The target is the toxin YoeB from Candidatus Daviesbacteria.

Target sequence: MNLDPLRPKTVKYLQNHNLTTKFEKQVELLLRDFRHPGLHNELLEPKEFGVRSFRINRSYRALFIYDQDMDTIRIVKITKHYQ

Starting nanobody (VHH), numbered sequentially rather than by an antibody scheme: QVQLQESGGGLVQAGGSLRLSCAASGGFFNNYLLAWFRQAPGKAREFAAGIDWRSGSTDYEDSVKGRFTISRDNAKNTMYLQMNSLKPEDTAVYYCAARFSVLGELDFPEGKMKYWGKGTQVTVSS

Here is the predicted structure of the unmutated complex.
């Protein structure tokens, strides 16, 4: 399972919010153990769009799509988790 | 889990050549930076050469530029260090190291390298 290169805006967002190190840890885990409980990997509504999220830290999540044919993850955006 | 195993070390005369190999296993390395570090007797371990696995971009420590060439073979999941014009000061234990990276920067601080091999001895005699 591979990760597509991040878009420049996603890189900038991670850097501006000091998330790069934790994001790298979590996405490396996702690529090796897609269902690891520490990811809190969720399929988002509406489910037909295939957008999932995983936890970066208590405040932030990454939204992503898994391309099954290419066995590749694409990060869509980083978002603040509101609870 | 990522595992790294070095090979190809040995005794070589000054002016000679040697090729080190680092066999990498445990996944796809397209999002990894891989590097060679070396530790001479009584000295700290220091960066020698590094490569971005996806792009093939490389960086070298100044004392090895023009003499050492780092490369990788995707099909074999193997990184190489071709060492030419060897000098006695190149005598060291050579370590293969890897880190996951999403930024695309050639950045190889020792403290950021997560995965390490056991090392292979290179001895250059005069």
């Amino acid at each position: 399972m591979n990760l597509d290169p991040l878009r420049p805006k996603t890189v900038k967002y991670l850097q501006n919010h000091n998330l790069t190190t934790k994001f790298e840890k979590q996405v490396e885990l996702l690529l090796r153990d897609f269902r690891h409980p520490g990811l809190h990997n969720e399929l988002l509504e509406p489910k037909e769009f295939g957008v999932r999220s995983f936890r970066i830290n208590r405040s932030y999540r990454a939204l992503f799509i898994y391309d099954q044919d290419m066995d590749t993850i694409r990060i869509v955006k980083i978002t603040k988790h509101y609870q | 889990q990522v595992q790294l195993q070095e090979s190809g070390g040995g005794l070589v005369q000054a002016g000679g050549s040697l090729r080190l190999s680092c066999a990498a296993s445990g996944g796809f390395f397209n999002n990894y930076l891989l590097a060679w570090f070396r530790q001479a007797p009584g000295k700290a371990r220091e960066f020698a050469a590094g490569i971005d696995w996806r792009s093939g971009s490389t960086d070298y420590e100044d004392s090895v530029k023009g003499r050492f060439t780092i490369s990788r073979d995707n099909a074999k999941n193997t990184m190489y260090l071709q060492m030419n014009s060897l000098k006695p000061e190149d005598t060291a234990v050579y370590y293969c190291a890897a880190r996951f990276s999403v930024l695309g920067e050639l950045d190889f601080p020792e403290g950021k390298m997560k995965y390490w091999g056991k090392g292979t001895q290179v001895t250059v005699s005069s």

All structures and binding effects described here are computed predictions, not measurements.

In round 1, F28Q/N31F/V102K is predicted to be strongly deleterious relative to the starting design, which remains the baseline. Originally, binder Phe28 lies against target Met1 and Asn2, and binder Asn31 hydrogen-bonds to the target's Leu3 backbone. Binder Val102 packs against target Leu6, Phe23 and Glu24, bonding to Glu24 through its backbone. The variant cannot be placed reliably, so its contacts are unknown, but a charged lysine may suit the largely nonpolar valine site poorly.

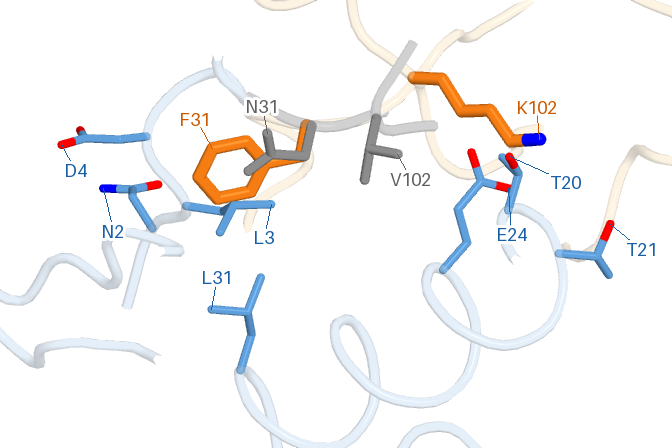
V102K and N31F are laid onto the baseline pose, with old side chains gray, new ones orange and target residues, including Leu3, Thr20 and Glu24, blue. Throughout, dashed lines are the polar contacts of just the one model drawn; some don't hold up in repeat predictions, and the text doesn't count them.

Round 2 introduces S101T/G104T in CDR3 and is predicted to be beneficial. Binder Ser101 only grazes target Glu24, whereas Thr101 hydrogen-bonds to it, perhaps because branching holds the hydroxyl in a useful orientation. Binder position 104 makes no lasting contact before or after, although its contribution cannot be separated. The gain comes despite the loss of the binder's Asn31 hydrogen bond and of its Arg99 salt bridge to target Glu24. Both replacements enter the baseline.

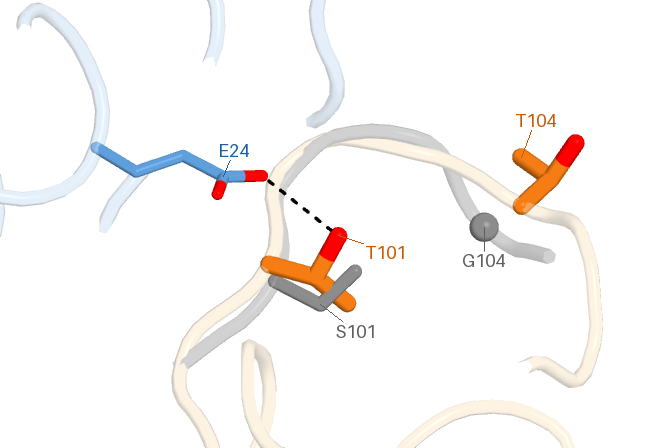
S101T and G104T are shown with target Glu24.

Y32F/R54G, in round 3, is predicted to be strongly deleterious. Tyr32 in CDR1 packs against and hydrogen-bonds to target Glu28, which phenylalanine, lacking the hydroxyl, hardly reaches. In CDR2, glycine gives up Arg54's hydrogen bond to the target's Leu3 backbone and its packing against Pro5. Either replacement could be responsible, and neither is kept.

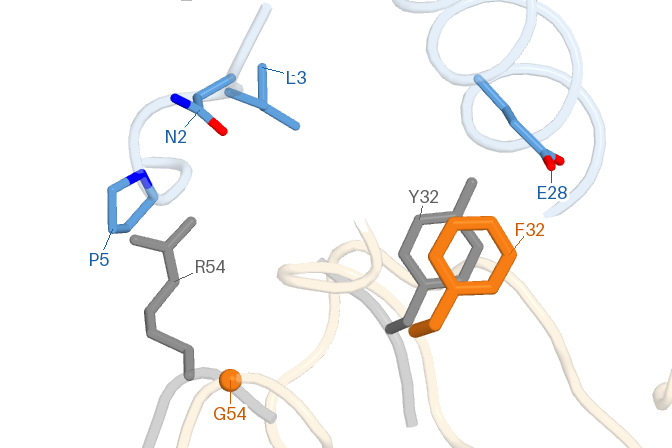
Y32F and R54G are shown with target Leu3, Pro5 and Glu28.

For round 4, the effect of Y32F/F100Y/L103I is predicted to be strongly deleterious. In the baseline CDR3, Phe100 rests on target Glu24, Val27, Glu28 and Leu31, and Leu103 rests on target Thr20. No dependable binding geometry emerges for the variant. Removing the binder's bonding hydroxyl at 32 while adding one to the packed ring at 100 is a plausible cause.

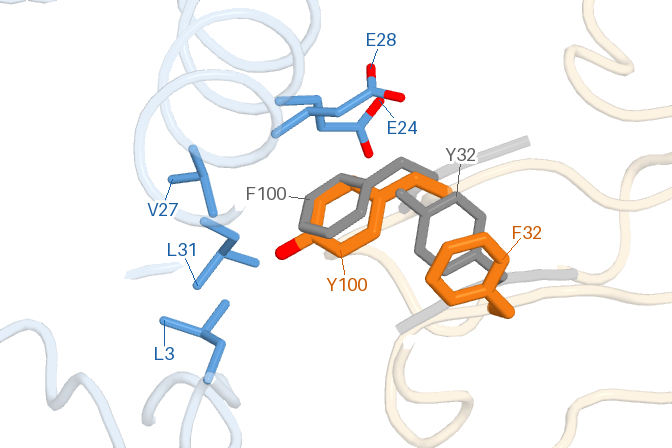
F100Y and Y32F appear beside target Glu24, Val27, Glu28 and Leu31.

Round 5 tests F29L/R54S/G111S, which is predicted to be deleterious. Binder positions 29 and 111 have no stable target contact in either form, while Ser54 loses the arginine's hold on target Leu3 and Pro5, probably for lack of reach. Elsewhere, binder Phe28 leaves target Met1, and the binder's Gly26 backbone gains a hydrogen bond to target Arg32.

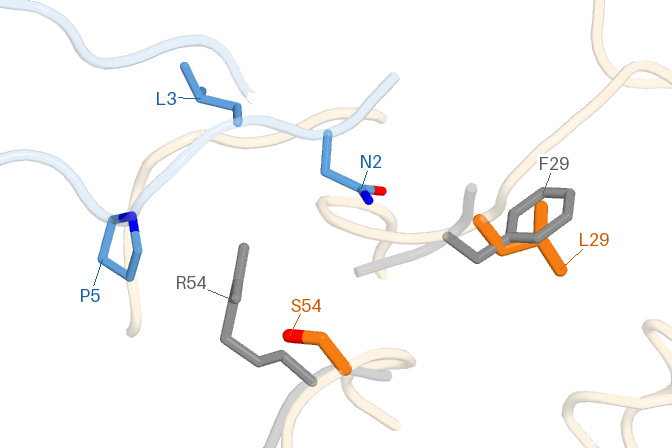
R54S and F29L are shown with target Asn2, Leu3 and Pro5.

The CDR3 pair L103T/K114H of round 6 is predicted to be deleterious. Thr103 gives up the leucine's packing on target Thr20 and merely brushes Pro5 and Val11. His114 loses the lysine's salt bridge to target Glu28, though it also removes a like charge near target Arg32. Binder Asn31 and Val102 gain contacts with target Leu3, and Val102 forms a backbone bond with target Leu6. However, binder Thr101 and Val102 stop hydrogen-bonding to target Glu24, suggesting that the loop shifts unfavorably.

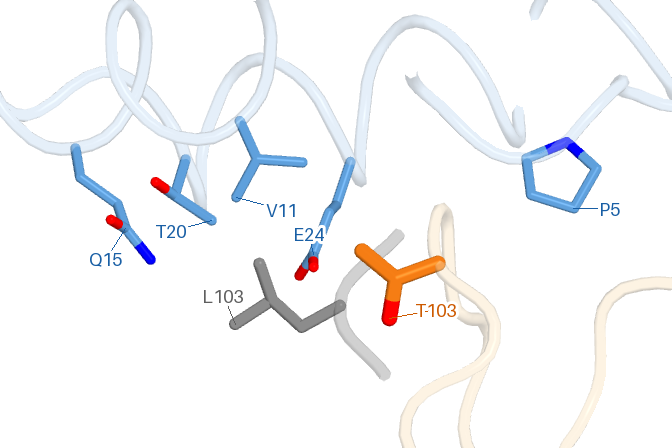
L103T appears with target Pro5, Val11, Thr20 and Glu24.

In round 7, R54H/V102I is predicted to be deleterious. Binder Ile102 preserves the valine's contacts and also reaches target Thr20, and the binder's Gly26 backbone bonds to target Arg32. Binder His54, however, loses target Leu3 and Pro5. This loss is the more visible explanation, although a cost from the larger isoleucine cannot be excluded.

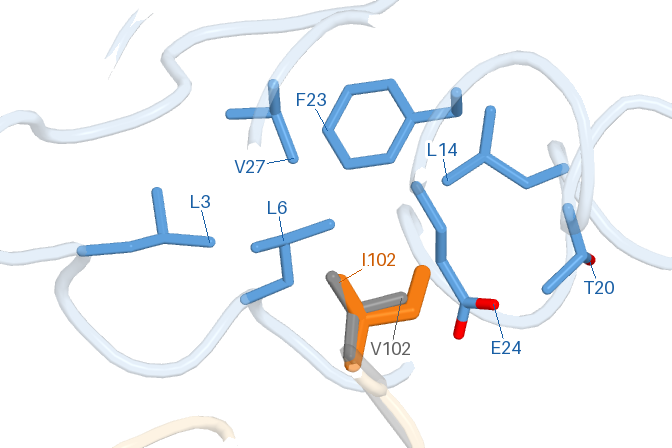
V102I is shown among target Leu6, Thr20, Phe23 and Glu24.

Round 8 brings F28N/S57R/P109D, which is predicted to be beneficial. In CDR1, Phe28's packing against target Met1 gives way to a hydrogen bond from Asn28 to target Asn2, so a small amide may suit this end of the target chain. Binder Arg99 regains its salt bridge with target Glu24, while binder Arg54 stops packing against target Pro5. Positions 57 in CDR2 and 109 in CDR3 make no persistent contact before or after, but may contribute indirectly. All three replacements join the baseline.

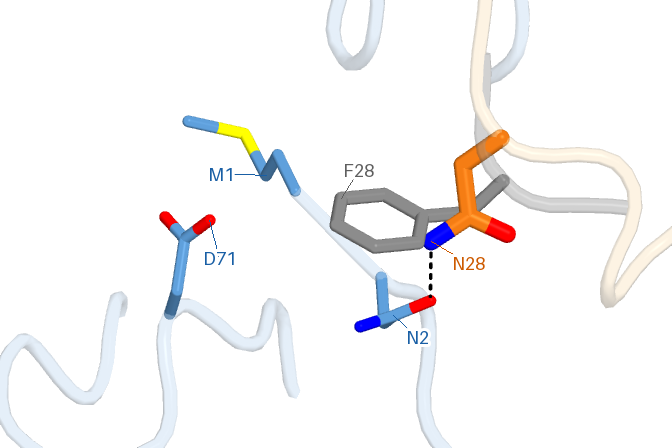
F28N is shown with target Met1, Asn2 and Asp71.

R99T/L103Y, tested in round 9, is predicted to be strongly deleterious. Uncharged Thr99 loses the binder's salt bridge to target Glu24. Binder Tyr103 leaves target Thr20 to lie against Val11 and hydrogen-bond to Glu24. Meanwhile, binder Phe100 and Thr101 lose their Glu24 contacts and binder Val102 leaves target Phe23. New CDR1 contacts with target Met1, Asn2 and Arg32 apparently do not compensate for the disturbed CDR3.

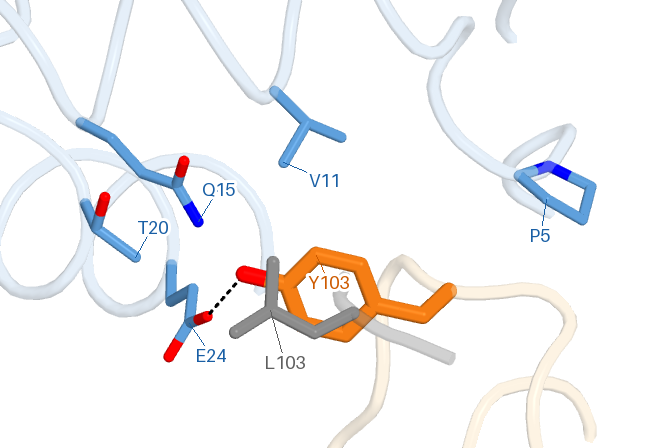
L103Y appears beside target Val11, Thr20 and Glu24.

In round 10, the combination N28Y/N31Q/R54Y is predicted to be strongly deleterious. Binder Tyr28 trades the hydrogen bond to target Asn2 for packing on Met1. Binder Gln31 packs against target Leu3 and bonds to its backbone, where Asn31 made only glancing contact, but binder Tyr54 loses the arginine's bond to that backbone. The new contacts seem not to substitute for the old.

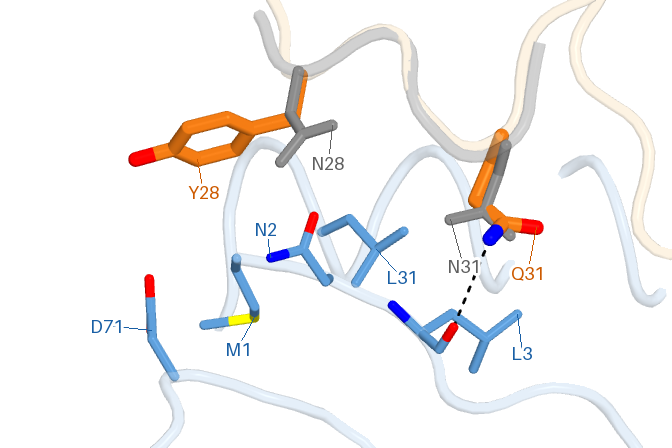
N28Y and N31Q are shown with target Met1, Asn2, Leu3 and Leu31.

Round 11, with N30R/F100A/Y115R, is predicted to be strongly deleterious. In the baseline, binder Asn30 scarcely meets target Asn2, whereas Tyr115 in CDR3 packs against target Glu28 and hydrogen-bonds to Glu28 and Arg32. The variant has no trustworthy pose. Alanine removes the binder's Phe100 ring from the target helix, and arginine at 115 might be repelled by target Arg32.

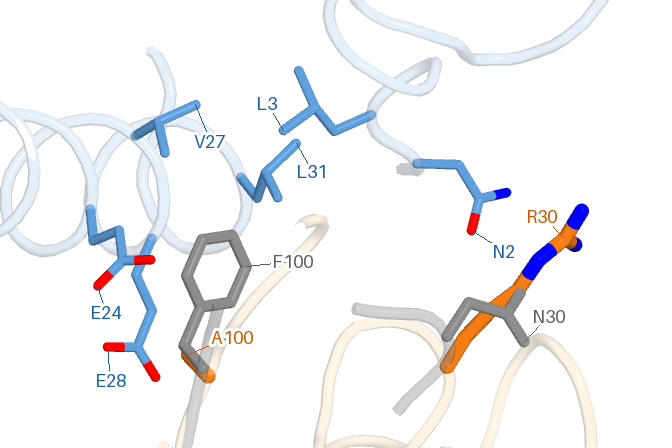
F100A and N30R are laid onto the baseline pose near target Asn2, Val27 and Leu31.

The three tyrosines of round 12, F100Y/V102Y/L103Y, are together predicted to be strongly deleterious. They replace the nonpolar CDR3 side chains that cover target Leu6 and the helix face from Thr20 to Leu31. The resulting complex is too uncertain to assign contacts, but the added bulk and polarity may be more than this surface accommodates.

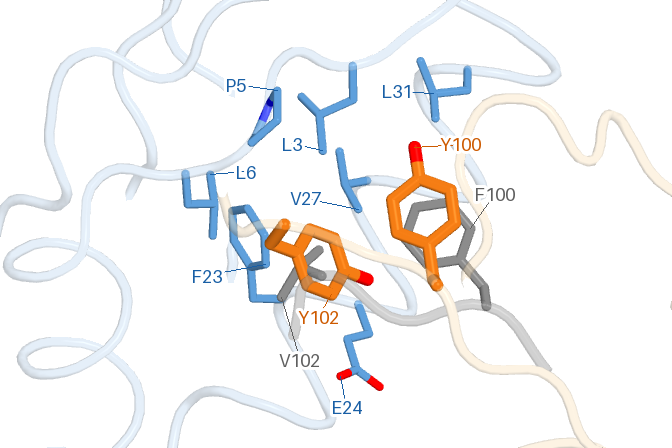
V102Y and F100Y appear with target Leu6, Phe23, Glu24 and Val27.

In round 13, N31V/F100V is predicted to be strongly deleterious. Binder Val31 packs against target Leu3 and Leu31, which the asparagine only skimmed. Binder Val100 retains target Glu24 and Glu28 but loses Val27 and Leu31, suggesting that it is too small to span the helix face. Binder Thr101 also loses its hydrogen bond, and CDR1 contacts rearrange around target Met1 and Asn2.

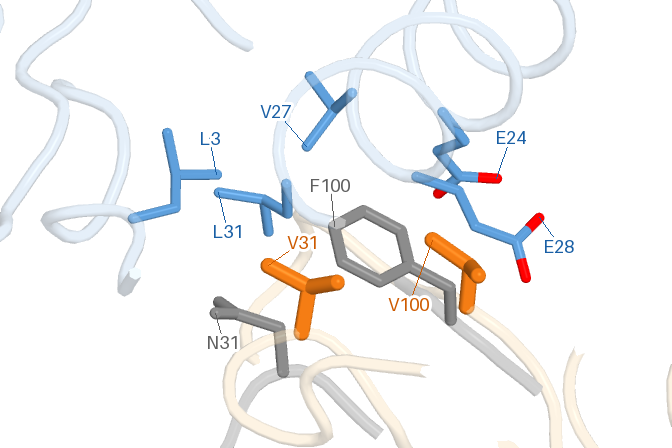
F100V and N31V are shown with target Leu3, Val27, Glu28 and Leu31.

Round 14 applies N31D/L103R and is predicted to be strongly deleterious. Charges replace binder Asn31, at the edge of target Leu3 and Leu31, and binder Leu103, which lies on target Thr20. They may be poorly tolerated beside these uncharged groups, but without a reliable pose the contacts cannot settle the cause.

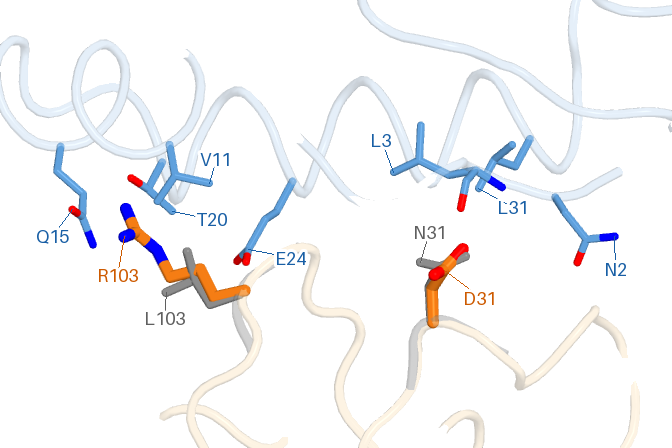
L103R and N31D are laid onto the baseline pose near target Leu3, Thr20 and Leu31.

For round 15, Y32R/R99W is predicted to be strongly deleterious. The binder loses the tyrosine that bonds to target Glu28 and the arginine that pairs with target Glu24, and its placement becomes uncertain. Tryptophan cannot form a salt bridge, and a flexible arginine may be a poor stand-in for the tyrosine ring even near an acidic residue.

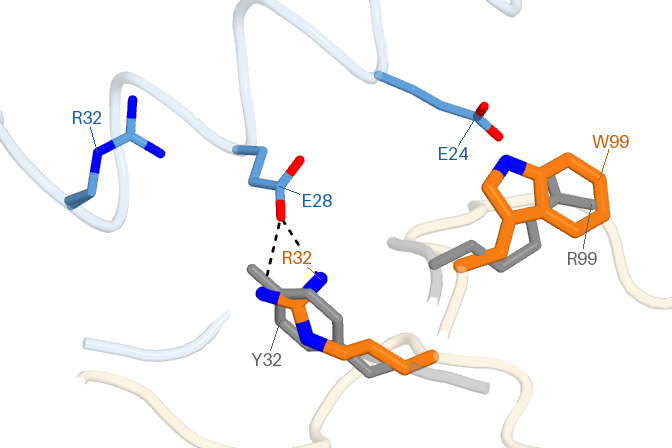
Y32R and R99W appear with target Glu24, Glu28 and Arg32.

N31W/R99K/F100N, in round 16, is predicted to be strongly deleterious. No well-defined complex results. Binder Lys99 keeps the charge that paired with target Glu24, but Asn100 puts a small polar group where a ring covered target Val27 and Leu31. Binder Trp31 adds bulk where asparagine lightly met target Leu3 and Leu31. Their separate effects are unresolved.

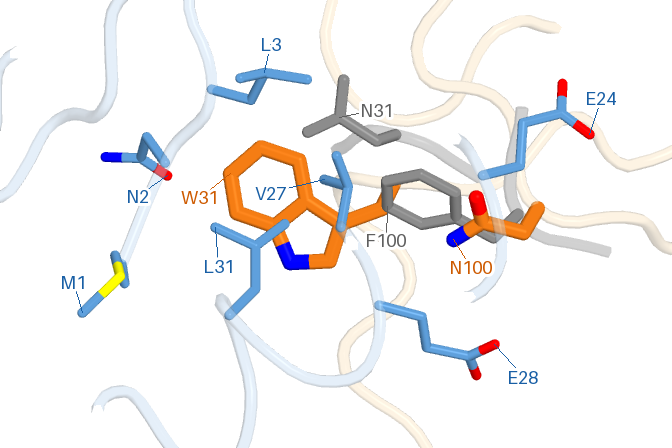
F100N and N31W are shown with target Leu3, Glu24, Val27 and Leu31.

Round 17 combines Y32I/F100L/L103Y, a change predicted to be deleterious. Binder Ile32 loses the tyrosine's contact with target Glu28, and binder Leu100 keeps target Glu24 and Val27 but not Glu28 or Leu31. As in round 9, binder Tyr103 moves from target Thr20 to Val11 and Glu24, while binder Thr101 loses its hydrogen bond and Val102 leaves target Phe23. CDR1 contacts rearrange along target residues 1 to 3, apparently without offsetting the thinner coverage of the helix.

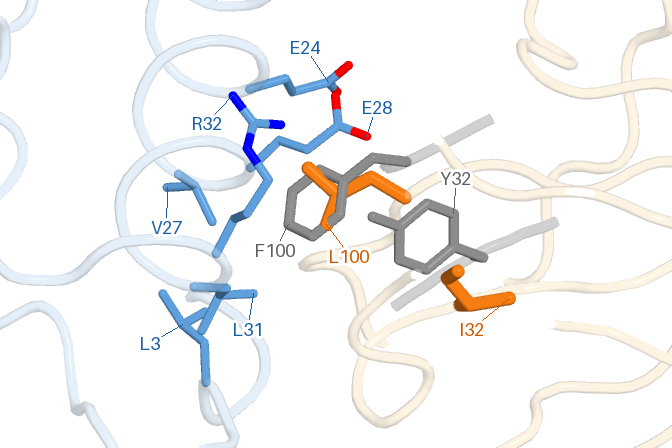
F100L and Y32I appear beside target Glu24, Val27, Glu28 and Leu31.

In round 18, N28Y/T101I/L103S is predicted to be deleterious. Binder Tyr28 again exchanges target Asn2 for Met1. Binder Ile101 has no hydroxyl to offer target Glu24, and binder Ser103 leaves target Thr20 for faint contact with Pro5 and Val11. The binder gains contacts with target Leu3 and Pro5, but its Val102 backbone releases Glu24. As in round 6, a small polar residue at 103 may let the loop slip.

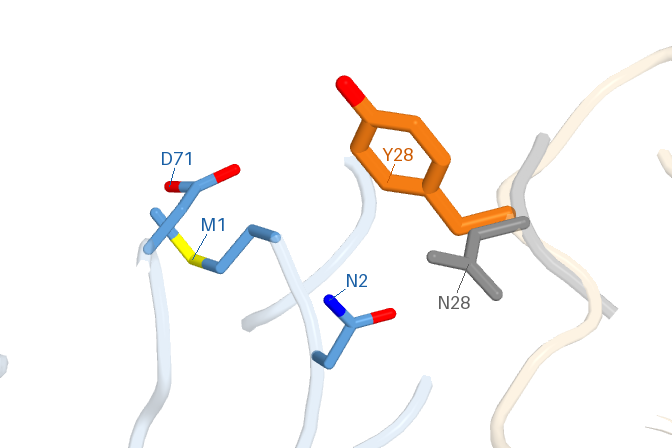
N28Y is shown with target Met1, Asn2 and Asp71.

Round 19 tests N30Q/V102L/Y115F, which is predicted to be strongly deleterious. The variant's position on the target is unresolved. Binder Asn30 had only marginal contact with target Asn2, so the other replacements are likelier causes. Binder Phe115 lacks the hydroxyl for bonding to target Glu28 and Arg32, and Leu102 may fit less well than valine against target Leu6 and Phe23.

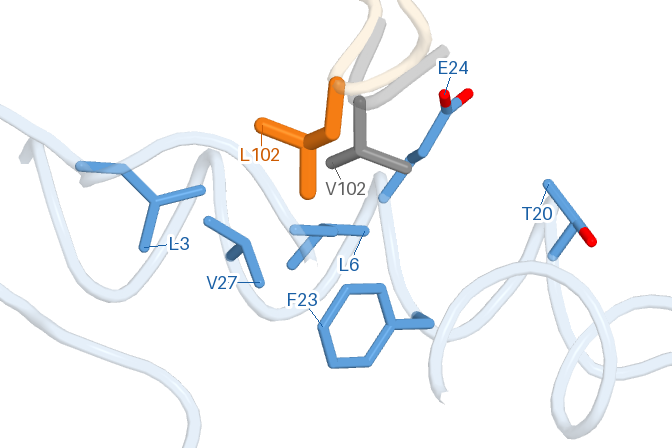
V102L is shown among target Leu6, Phe23, Glu24 and Val27.

The best design is the baseline from round 8, which carries F28N/S57R/S101T/G104T/P109D and no replacements from later rounds. Together these are predicted to be strongly beneficial relative to the start, and the interface is modelled with confidence.

Final sequence: QVQLQESGGGLVQAGGSLRLSCAASGGNFNNYLLAWFRQAPGKAREFAAGIDWRSGRTDYEDSVKGRFTISRDNAKNTMYLQMNSLKPEDTAVYYCAARFTVLTELDFDEGKMKYWGKGTQVTVSS

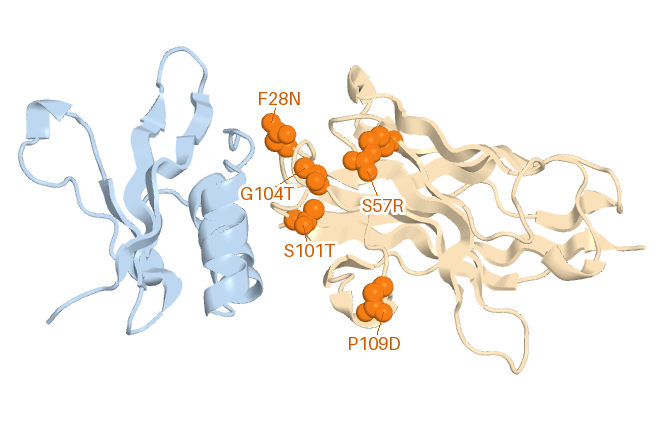
The whole final complex shows the target in pale blue and the binder in pale orange, with side chains that differ from the start as orange spheres.

The predictions favor a binder that lays nonpolar CDR3 side chains along the target helix from Thr20 to Arg32 while bonding to its glutamates. Because every round changes several residues, preferences at single positions are inferences. The favored packing comes from a phenylalanine ring at binder position 100, a compact valine at 102 against target Leu6 and Phe23, and leucine at 103 against target Thr20. Target Glu24 is best met by the binder's Arg99, Thr101 hydroxyl and Val102 backbone. Target Glu28 is best met by binder tyrosines at 32 and 115, the latter also bonding to target Arg32. At the target's N-terminus, the models favor binder Asn28 for target Asn2 and the long hydrogen-bond donor Arg54 for the target's Leu3 backbone.

The predictions argue against shrinking binder Phe100 or making it polar, enlarging or charging Val102, and putting polar or bulky residues at 103. They likewise disfavor removing the binder's hydroxyls at 32, 101 and 115 or its arginines at 54 and 99. Extra contacts at the edge of the site are not expected to repay the loss of these interactions.